Engineer: The target is the Escherichia coli outer-membrane lipoprotein LolB: CSVTTPKGPGKSPDSPQWRQHQQDVRNLNQYQTRGAFAYISDQQKVYARFFWQQTGQDRYRLLLTNPLGSTELELNAQPGNVQLVDNKGQRYTADDAEEMIGKLTGMPIPLNSLRQWILGLPGDATDYKLDDQYRLSEITYSQNGKNWKVVYGGYDTKTQPAMPANMELTDGGQRIKLKMDNWIVK

The starting binder is a nanobody, numbered sequentially along its chain: QVQLVETGGGLVQPGGSLRLSCTASGFDTWFLLIRWVRQAPGKGLEWLSGIEEAADSITYADSVKGRFTISRDNAKNTLYLQMNSLQPDDTAVYFCAAILPLFDIMTRTPRNIVYWGQGTQVTVSS

A model of the two together, with the target as the first chain:
């Protein structure tokens, strides 16, 4: 397992190496990752294992299990149709995964942006910094009254392109920590 | 199954130092809140210090702040408690405990599991 921590001064977002990295990531047709997740706020503290898989344009699957491995929820999203099944087998449907997760769980996870950020792409954010390897180190993004700061703790270099291995998102008094233990990309 | 093994206890003179180790196995410690707790003769349990890796949090009881330092070696899944300026009232059995926070995401209900080590004796006397 090859995870690197950025060293030295960050590189310019205008660099051709950053443009090439973004293109390499955007050219991926399929990817999946698994790891650990923590949501921390004044109201609740949730630790889980996760599996994230994208197998088509706008089609993805998220599985959350508790730290002992029992399923908490499974979400399947496709255009116009988001389905969630909880640990009692209850099914929910909606057209927006981020809104559904926030309503059902009380965790306002920025899932729409996270789809890009988890890949090491800035999405709609224009305020970001690179590490010394021409990959994202930090994003600042304000939307809908939320002020997110995203910090990347390292990259998994076993894949081409390298993919994020650790990241933390903060907004006021809440934090989301992700540890990606493994990537499979195509 | 979480297993915790403490080492490093012993006899020391007042003003001395000891370093306790707690080695965790059988579970990803990223999910664990790991704490040092002690029980003096004839007394109840006293929480001393704790670490929560996912939250980047280290805390100390007022009674040991400044004298005890908790640290970890990520490569060895080992937690250390450095104890300085020991006094006779620090005499106790010292336990490493791990709390696995379980939380039912849909009902928002917490349920914790606590695992205990066997304890290690620390005796401070002249």
């Amino acid at each position: 397992c090859s995870v690197t921590t950025p060293k030295g001064p960050g590189k310019s977002p205008d660099s051709p190496q950053w443009r090439q990295h973004q293109q390499d990531v955007r050219n991926l047709n399929q990817y999946q990752t698994r790891g650990a997740f923590a949501y921390i706020s004044d109201q609740q503290k949730v630790y889980a294992r996760f599996f994230w898989q994208q197998t088509g344009q706008d089609r993805y699957r998220l599985l959350l299990t508790n730290p002992l491995g029992s399923t908490e929820l499974e979400l399947n999203a496709q255009p116009g149709n988001v389905q969630l099944v909880d640990n009692k087998g209850q099914r929910y449907t909606a057209d927006d995964a981020e809104e559904m997760i926030g309503k059902l769980t009380g965790m306002p996870i920025p899932l729409n942006s996270l789809r890009q950020w988890i890949l090491g792409l800035p999405g709609d954010a224009t305020d970001y910094k690179l590490d010394d390897q021409y990959r994202l180190s930090e994003i600042t993004y304000s939307q809908n009254g939320k002020n997110w700061k995203v910090v990347y703790g390292g990259y998994d270099t076993k894949t081409q392109p390298a993919m994020p291995a650790n990241m933390e998102l903060t907004d006021g008094g809440q934090r989301i920590k992700l540890k990606m233990d493994n990537w499979i990309v195509k | 199954q979480v297993q915790l093994v403490e080492t490093g206890g012993g006899l020391v003179q007042p003003g001395g130092s000891l370093r306790l180790s707690c080695t965790a196995s059988g579970f990803d410690t990223w999910f664990l809140l790991i704490r040092w707790v002690r029980q003096a003769p004839g007394k109840g349990l006293e929480w001393l210090s704790g670490i929560e890796e996912a939250a980047d949090s280290i805390t100390y009881a007022d009674s040991v702040k400044g004298r005890f330092t908790i640290s970890r070696d990520n490569a060895k899944n080992t937690l250390y408690l450095q104890m300085n300026s020991l006094q006779p009232d620090d005499t106790a059995v010292y336990f490493c405990a791990a709390i696995l926070p379980l939380f039912d995401i849909m009902t928002r209900t917490p349920r914790n599991i606590v695992y205990w080590g066997q304890g290690t004796q620390v005796t401070v006397s002249s």

Analyst: Every structure and effect here is a computational prediction, not a measurement.

Engineer: Does W30->Q in the binder's CDR1 leave predicted affinity intact?

Analyst: No, predicted affinity drops sharply. Tryptophan lies against LolB's strand residues A36, F37, A38, K177 and K179, whereas glutamine reaches only A36. The binder's F27 and D28 also lose their contacts, so the broad ring probably anchors the surrounding loop.

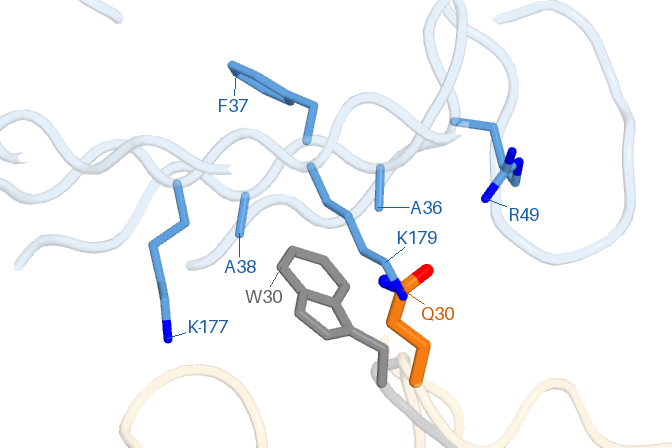
W30->Q, with the old side chain gray, the new one orange, and target residues including A36, F37, A38, K177 and K179 blue. These views use one predicted model apiece and draw its polar contacts as dashes; only those that persist from model to model count as bonds in the text.

Engineer: Is A54->L in CDR2 predicted to be enhancing, neutral or detrimental?

Analyst: Detrimental. Leucine keeps alanine's contact with target Y47 and its backbone hydrogen bond to K177, and adds A36. But binder F27 leaves target P67 and L68, and binder D28 switches salt bridges from target K179 to R49. The extra bulk may displace CDR1.

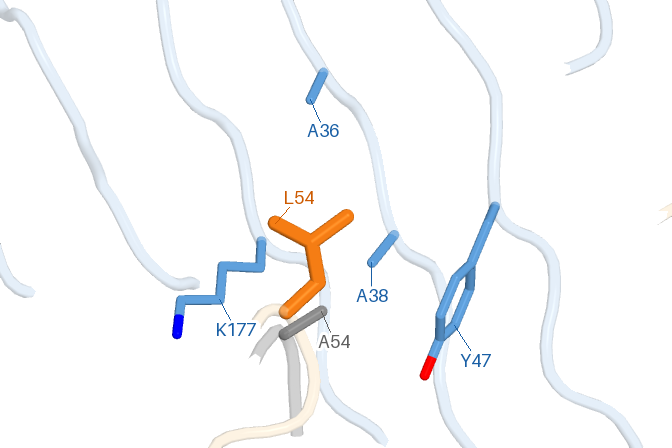
A54->L beside target A36, A38, Y47 and K177.

Engineer: Does F31->D + F103->Y show higher predicted affinity than the baseline?

Analyst: No, lower. Binder F31 nestles among target A36, Y47, A48, R49 and P67, and aspartate trades that for a salt bridge to R49. In CDR3, tyrosine keeps target V46 and hydrogen-bonds to Q44. Lost hydrophobic packing is a plausible cause, though the swaps aren't separated.

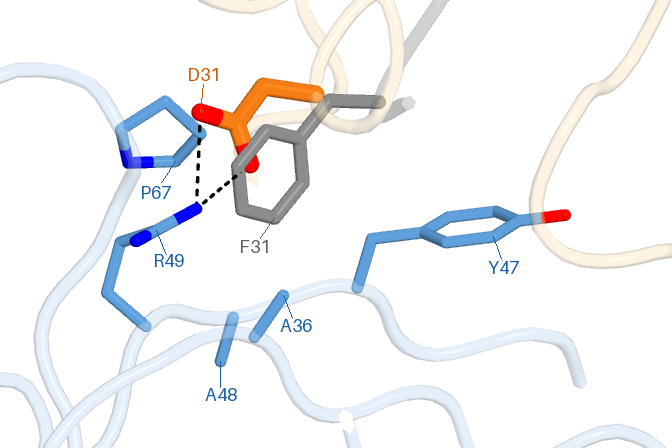
F31->D among target A36, Y47, A48, R49 and P67.

Engineer: Is F31->V + I113->F modelled as a stronger binder than the baseline, or a weaker one?

Analyst: A far weaker one in the prediction. No reliable bound arrangement emerges, so there are no new contacts to interpret. Valine may be too short to replace F31, or phenylalanine too bulky where binder I113 only grazes target L68.

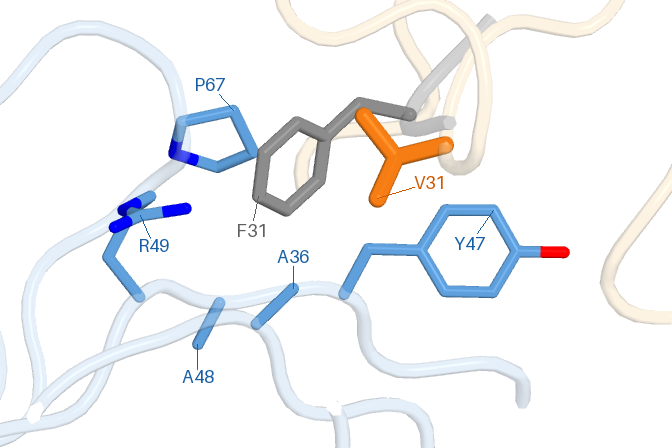
F31->V with target A36, Y47, A48, R49 and P67.

Engineer: Does predicted affinity survive I105->H in CDR3?

Analyst: No, it drops. Isoleucine sits against target V46, E72 and T105, with a backbone hydrogen bond to E72. Histidine keeps those neighbours and adds M107, but loses the bond. A polar ring may suit this partly hydrophobic spot poorly.

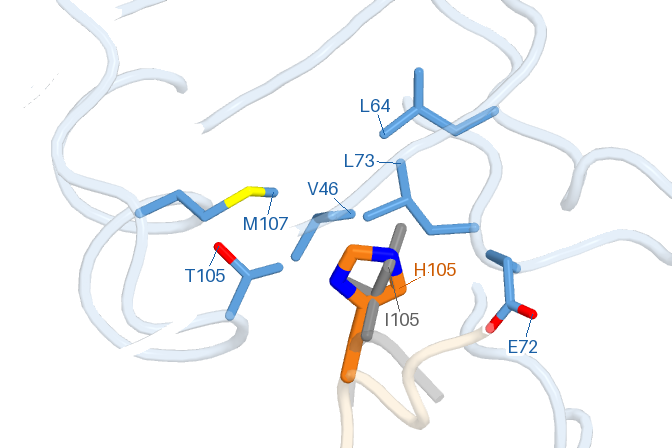
I105->H near target V46, E72, T105 and M107.

Engineer: How would you classify P101->N in CDR3: enhancing, neutral or detrimental?

Analyst: Enhancing, by prediction, and this variant becomes the baseline. Proline rests on target Y47, which asparagine only brushes. Binder E53 takes over from E52 and A54 against Y47, and binder D104 gains a hydrogen bond to target N87. Asparagine's own contacts don't explain the gain; removing proline's rigidity may let the loop settle.

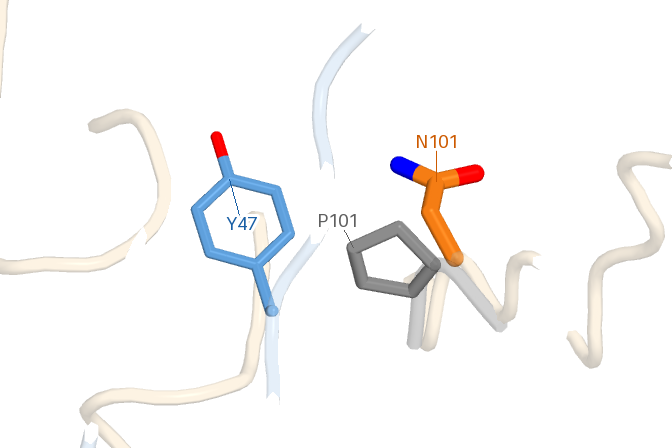
P101->N beside target Y47.

Engineer: Does M106->F in CDR3 raise predicted affinity over this baseline?

Analyst: No, it is comparable, so methionine stays. Both touch target D86 and L104. The ring gives up Y92 for L73, L84, N87 and T105, but binder I105 loses its backbone hydrogen bond to target E72, perhaps cancelling the benefit.

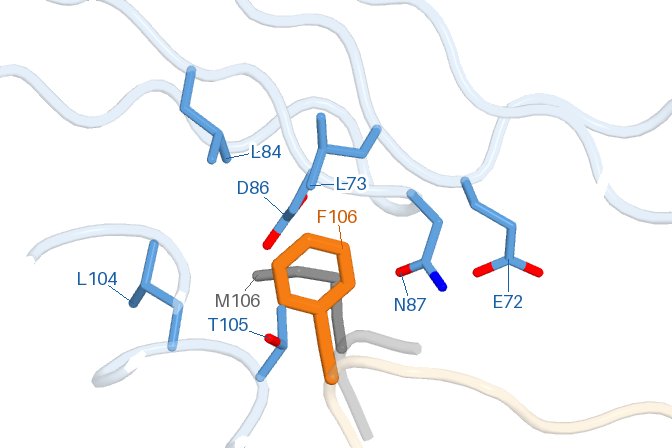
M106->F among target L73, L84, D86, N87, L104 and T105.

Engineer: Which better describes D56->W in CDR2, stronger or weaker predicted binding?

Analyst: Weaker. Aspartate forms a salt bridge with target R175, while tryptophan leans on E168 and K177 instead. Binder A54 also loses its backbone hydrogen bond to target K177. This charged patch seems to prefer a small acid to an aromatic surface.

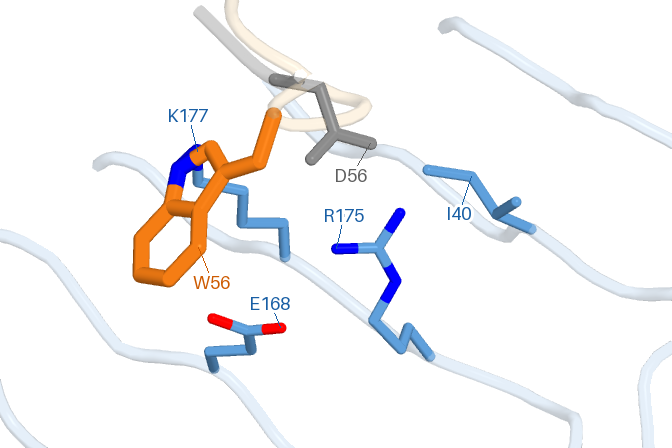
D56->W near target I40, E168, R175 and K177.

Engineer: Does F31->L + M106->L leave predicted affinity intact?

Analyst: No, it falls. Binder L31 keeps all of phenylalanine's partners, but L106 loses target Y92 while retaining D86 and L104. The salt bridge from binder E52 to target K45 also goes. This variant alone can't assign the loss to either swap.

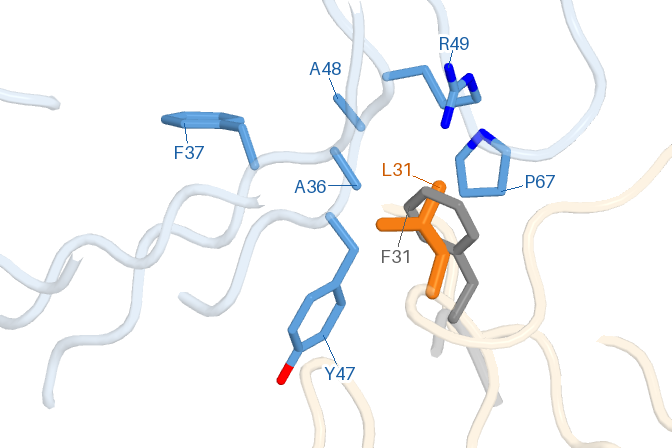
F31->L among target A36, Y47, A48, R49 and P67.

Engineer: How does F27->Y in CDR1 rate: enhancing, neutral or detrimental?

Analyst: It is predicted to be detrimental. Both rings lie against the target's loop residues P67 and L68, and tyrosine adds hydrogen bonds to their backbone. The contacts don't explain the decline, though pulling a hydroxyl out of water can cost more than its new bonds repay.

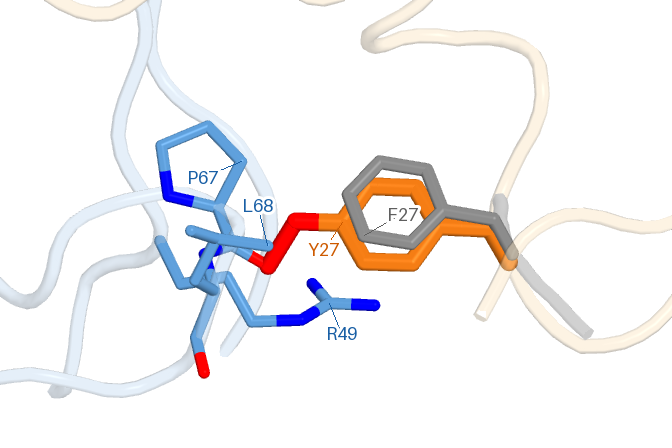
F27->Y beside target R49, P67 and L68.

Engineer: Is T29->I in CDR1 expected to bind better than the baseline?

Analyst: No, about the same, and threonine stays. Neither side chain makes lasting contact with LolB, so the added hydrophobic surface presumably has nothing to rest on.

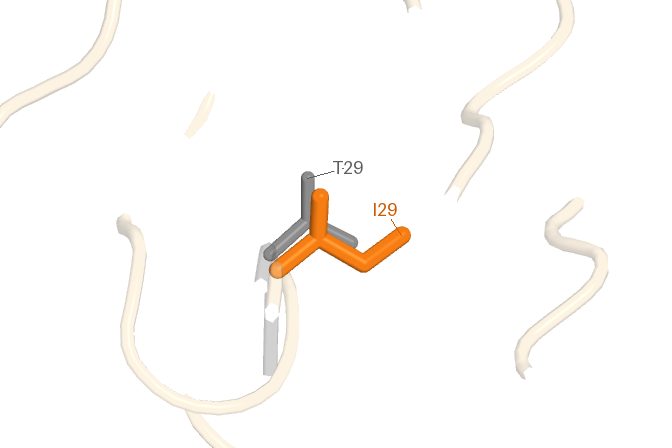
T29->I, with no target residue near enough to draw.

Engineer: Is F31->L on its own predicted to be stronger or weaker?

Analyst: Neither; it is equivalent, and phenylalanine stays. Leucine reaches the same target residues, A36, Y47, A48, R49 and P67, so an aromatic ring appears unnecessary. That points to M106->L as the liability in the earlier pair, possibly because branched leucine lacks methionine's reach.

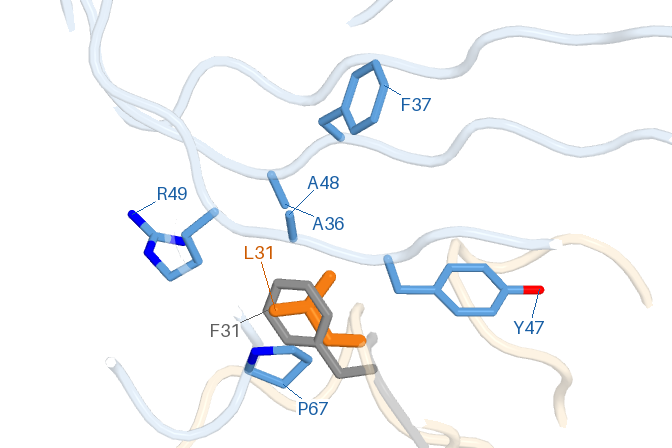
F31->L with target A36, F37, Y47, A48, R49 and P67.

Engineer: Does predicted affinity hold with F103->T + V114->T in CDR3?

Analyst: It actually increases, and both swaps join the baseline. Phenylalanine lies against target Q44 and V46, whereas threonine only skims K45 and V46. Meanwhile, binder N101 gains a hydrogen bond to the backbone of target K45, and binder I105 reaches target L64. The smaller residue may let the loop seat closer. Binder position 114 has no stable contact either way, but its contribution can't be excluded.

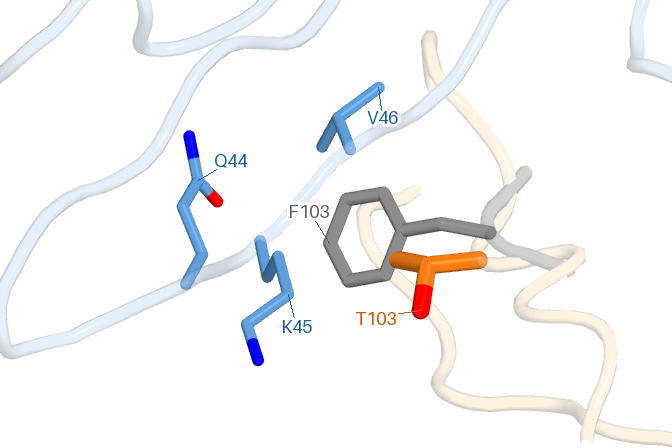
F103->T beside target Q44, K45 and V46.

Engineer: Would you call M106->H enhancing, neutral or detrimental?

Analyst: Neutral in the prediction, so it isn't kept. Histidine retains target D86, exchanges L104 for L73 and N87, and hydrogen-bonds to the backbone of E72. Binder I105 loses its own bond to that residue, which suggests an even trade.

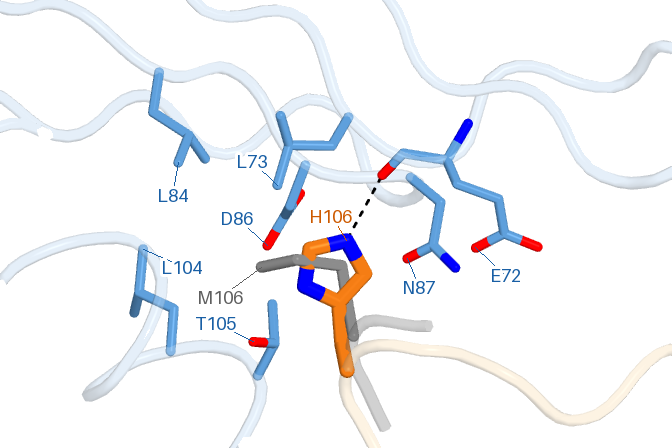
M106->H near target E72, L73, D86, N87 and L104.

Engineer: Does N101->T improve predicted affinity over the baseline?

Analyst: No, it is comparable, and asparagine stays. Threonine loses the hydrogen bond to the backbone of target K45 and scarcely meets Y47. Binder T103 bonds to that backbone instead, which may compensate.

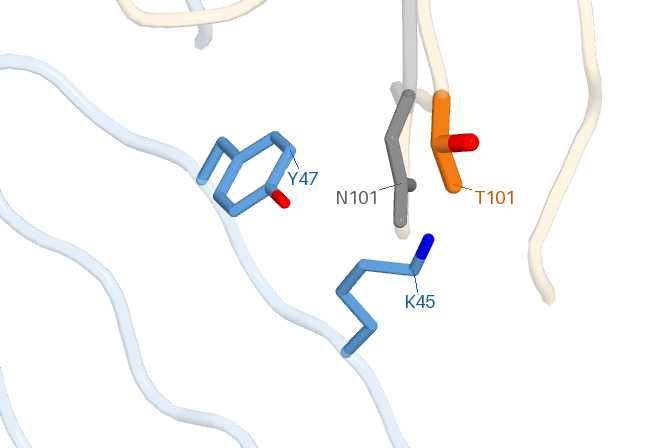
N101->T beside target K45 and Y47.

Engineer: Does D104->I in CDR3 make a stronger predicted binder, or a weaker one?

Analyst: A slightly stronger one by prediction, and it becomes the baseline. Aspartate puts a negative charge near target E72, also negative. Isoleucine hardly touches E72, so relief of repulsion is likelier than direct packing. Binder T103 also gains a hydrogen bond to target K45's backbone, and binder M106 picks up target Y92.

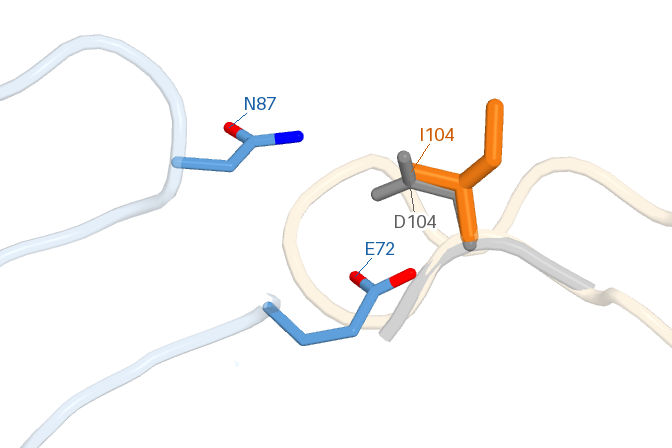
D104->I near target E72 and N87.

Engineer: Does A54->P + M106->F preserve predicted affinity?

Analyst: No, it drops. Proline adds target A38 and moves the backbone hydrogen bond from K177 to R175, while binder F31 loses target Y47. Phenylalanine gains target L73 and T105 but loses Y92. Since M106->F is neutral on an earlier baseline, proline is the likelier cause, though it isn't isolated.

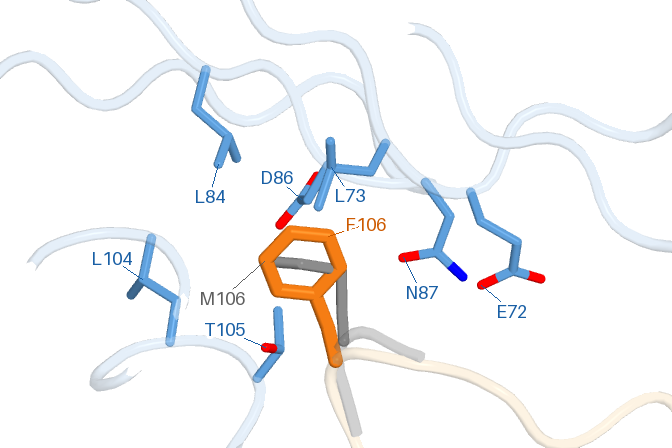
M106->F among target L73, L84, D86, L104 and T105.

Engineer: Is the predicted effect of I105->F enhancing, neutral or detrimental?

Analyst: Slightly detrimental. The ring keeps isoleucine's partners and extends to target F37, L73, M107 and I109. However, binder W30, L102 and T103 lose contacts with target K177, N66 and K45, respectively. Fitting the larger side chain may shift the rest of the interface.

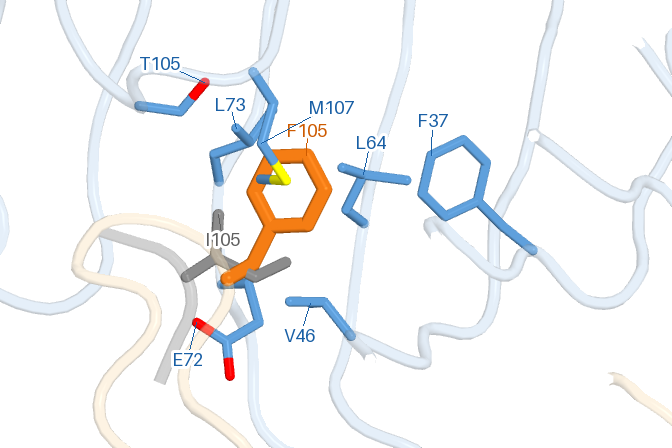
I105->F among target F37, V46, L64, E72, L73, T105 and M107.

Engineer: Does N101->P show enhanced predicted affinity over the baseline?

Analyst: No, diminished. Proline still rests on target Y47 but loses the hydrogen bond to K45's backbone, and binder D56 loses its salt bridge to target R175. With threonine tolerated here, proline's constrained backbone looks like the problem.

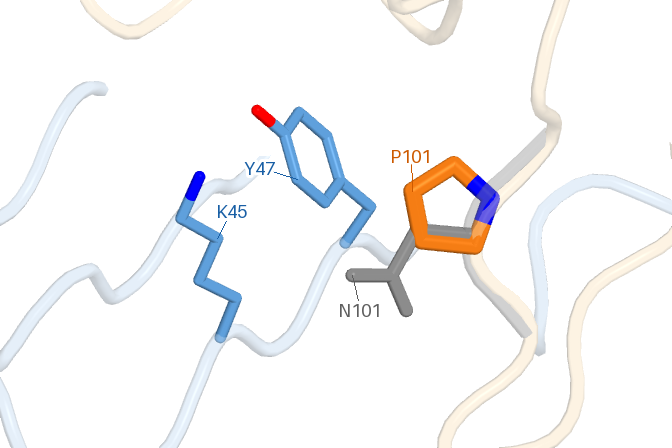
N101->P beside target K45 and Y47.

Engineer: Which design comes out best overall?

Analyst: The one carrying P101->N + F103->T + D104->I + V114->T. It is predicted to bind far better than the start, with a confidently modelled interface: QVQLVETGGGLVQPGGSLRLSCTASGFDTWFLLIRWVRQAPGKGLEWLSGIEEAADSITYADSVKGRFTISRDNAKNTLYLQMNSLQPDDTAVYFCAAILNLTIIMTRTPRNITYWGQGTQVTVSS

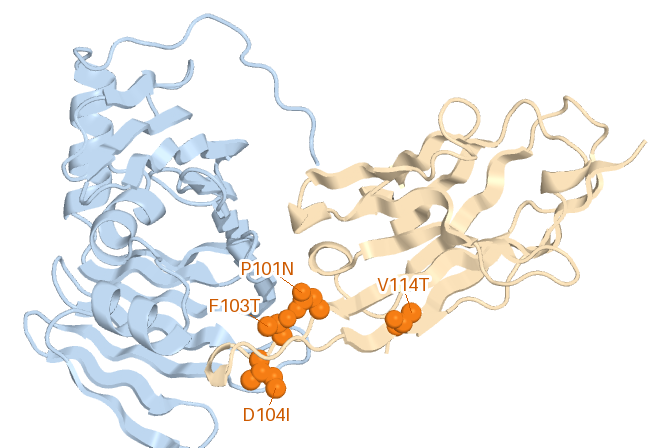
The final complex, with the target pale blue, the binder pale orange and side chains that differ from the start as orange spheres.

Engineer: What does LolB want from a binder?

Analyst: In CDR1, the predictions favor large hydrophobic side chains: W30 across the target's strands around A36 to A38, F27 on target P67 and L68, and phenylalanine or leucine at 31. In CDR2, they favor a small alanine at 54 and an acidic D56 facing target R175 and K177.

In CDR3, they favor small polar residues at 101 and 103 that can hydrogen-bond to target K45's backbone, although the evidence for 103 comes from paired swaps. Isoleucine suits 105, against target V46 and L64, and an uncharged 104 is slightly preferred near target E72. Binder position 106 accepts methionine, phenylalanine or histidine.

The predictions argue against glutamine at 30, tyrosine at 27, bulk at 54 or 56, proline at 101 and rings at 105, and probably against leucine at 106 and short or charged residues at 31. Extra contacts at one position often bring no predicted gain when they cost contacts elsewhere.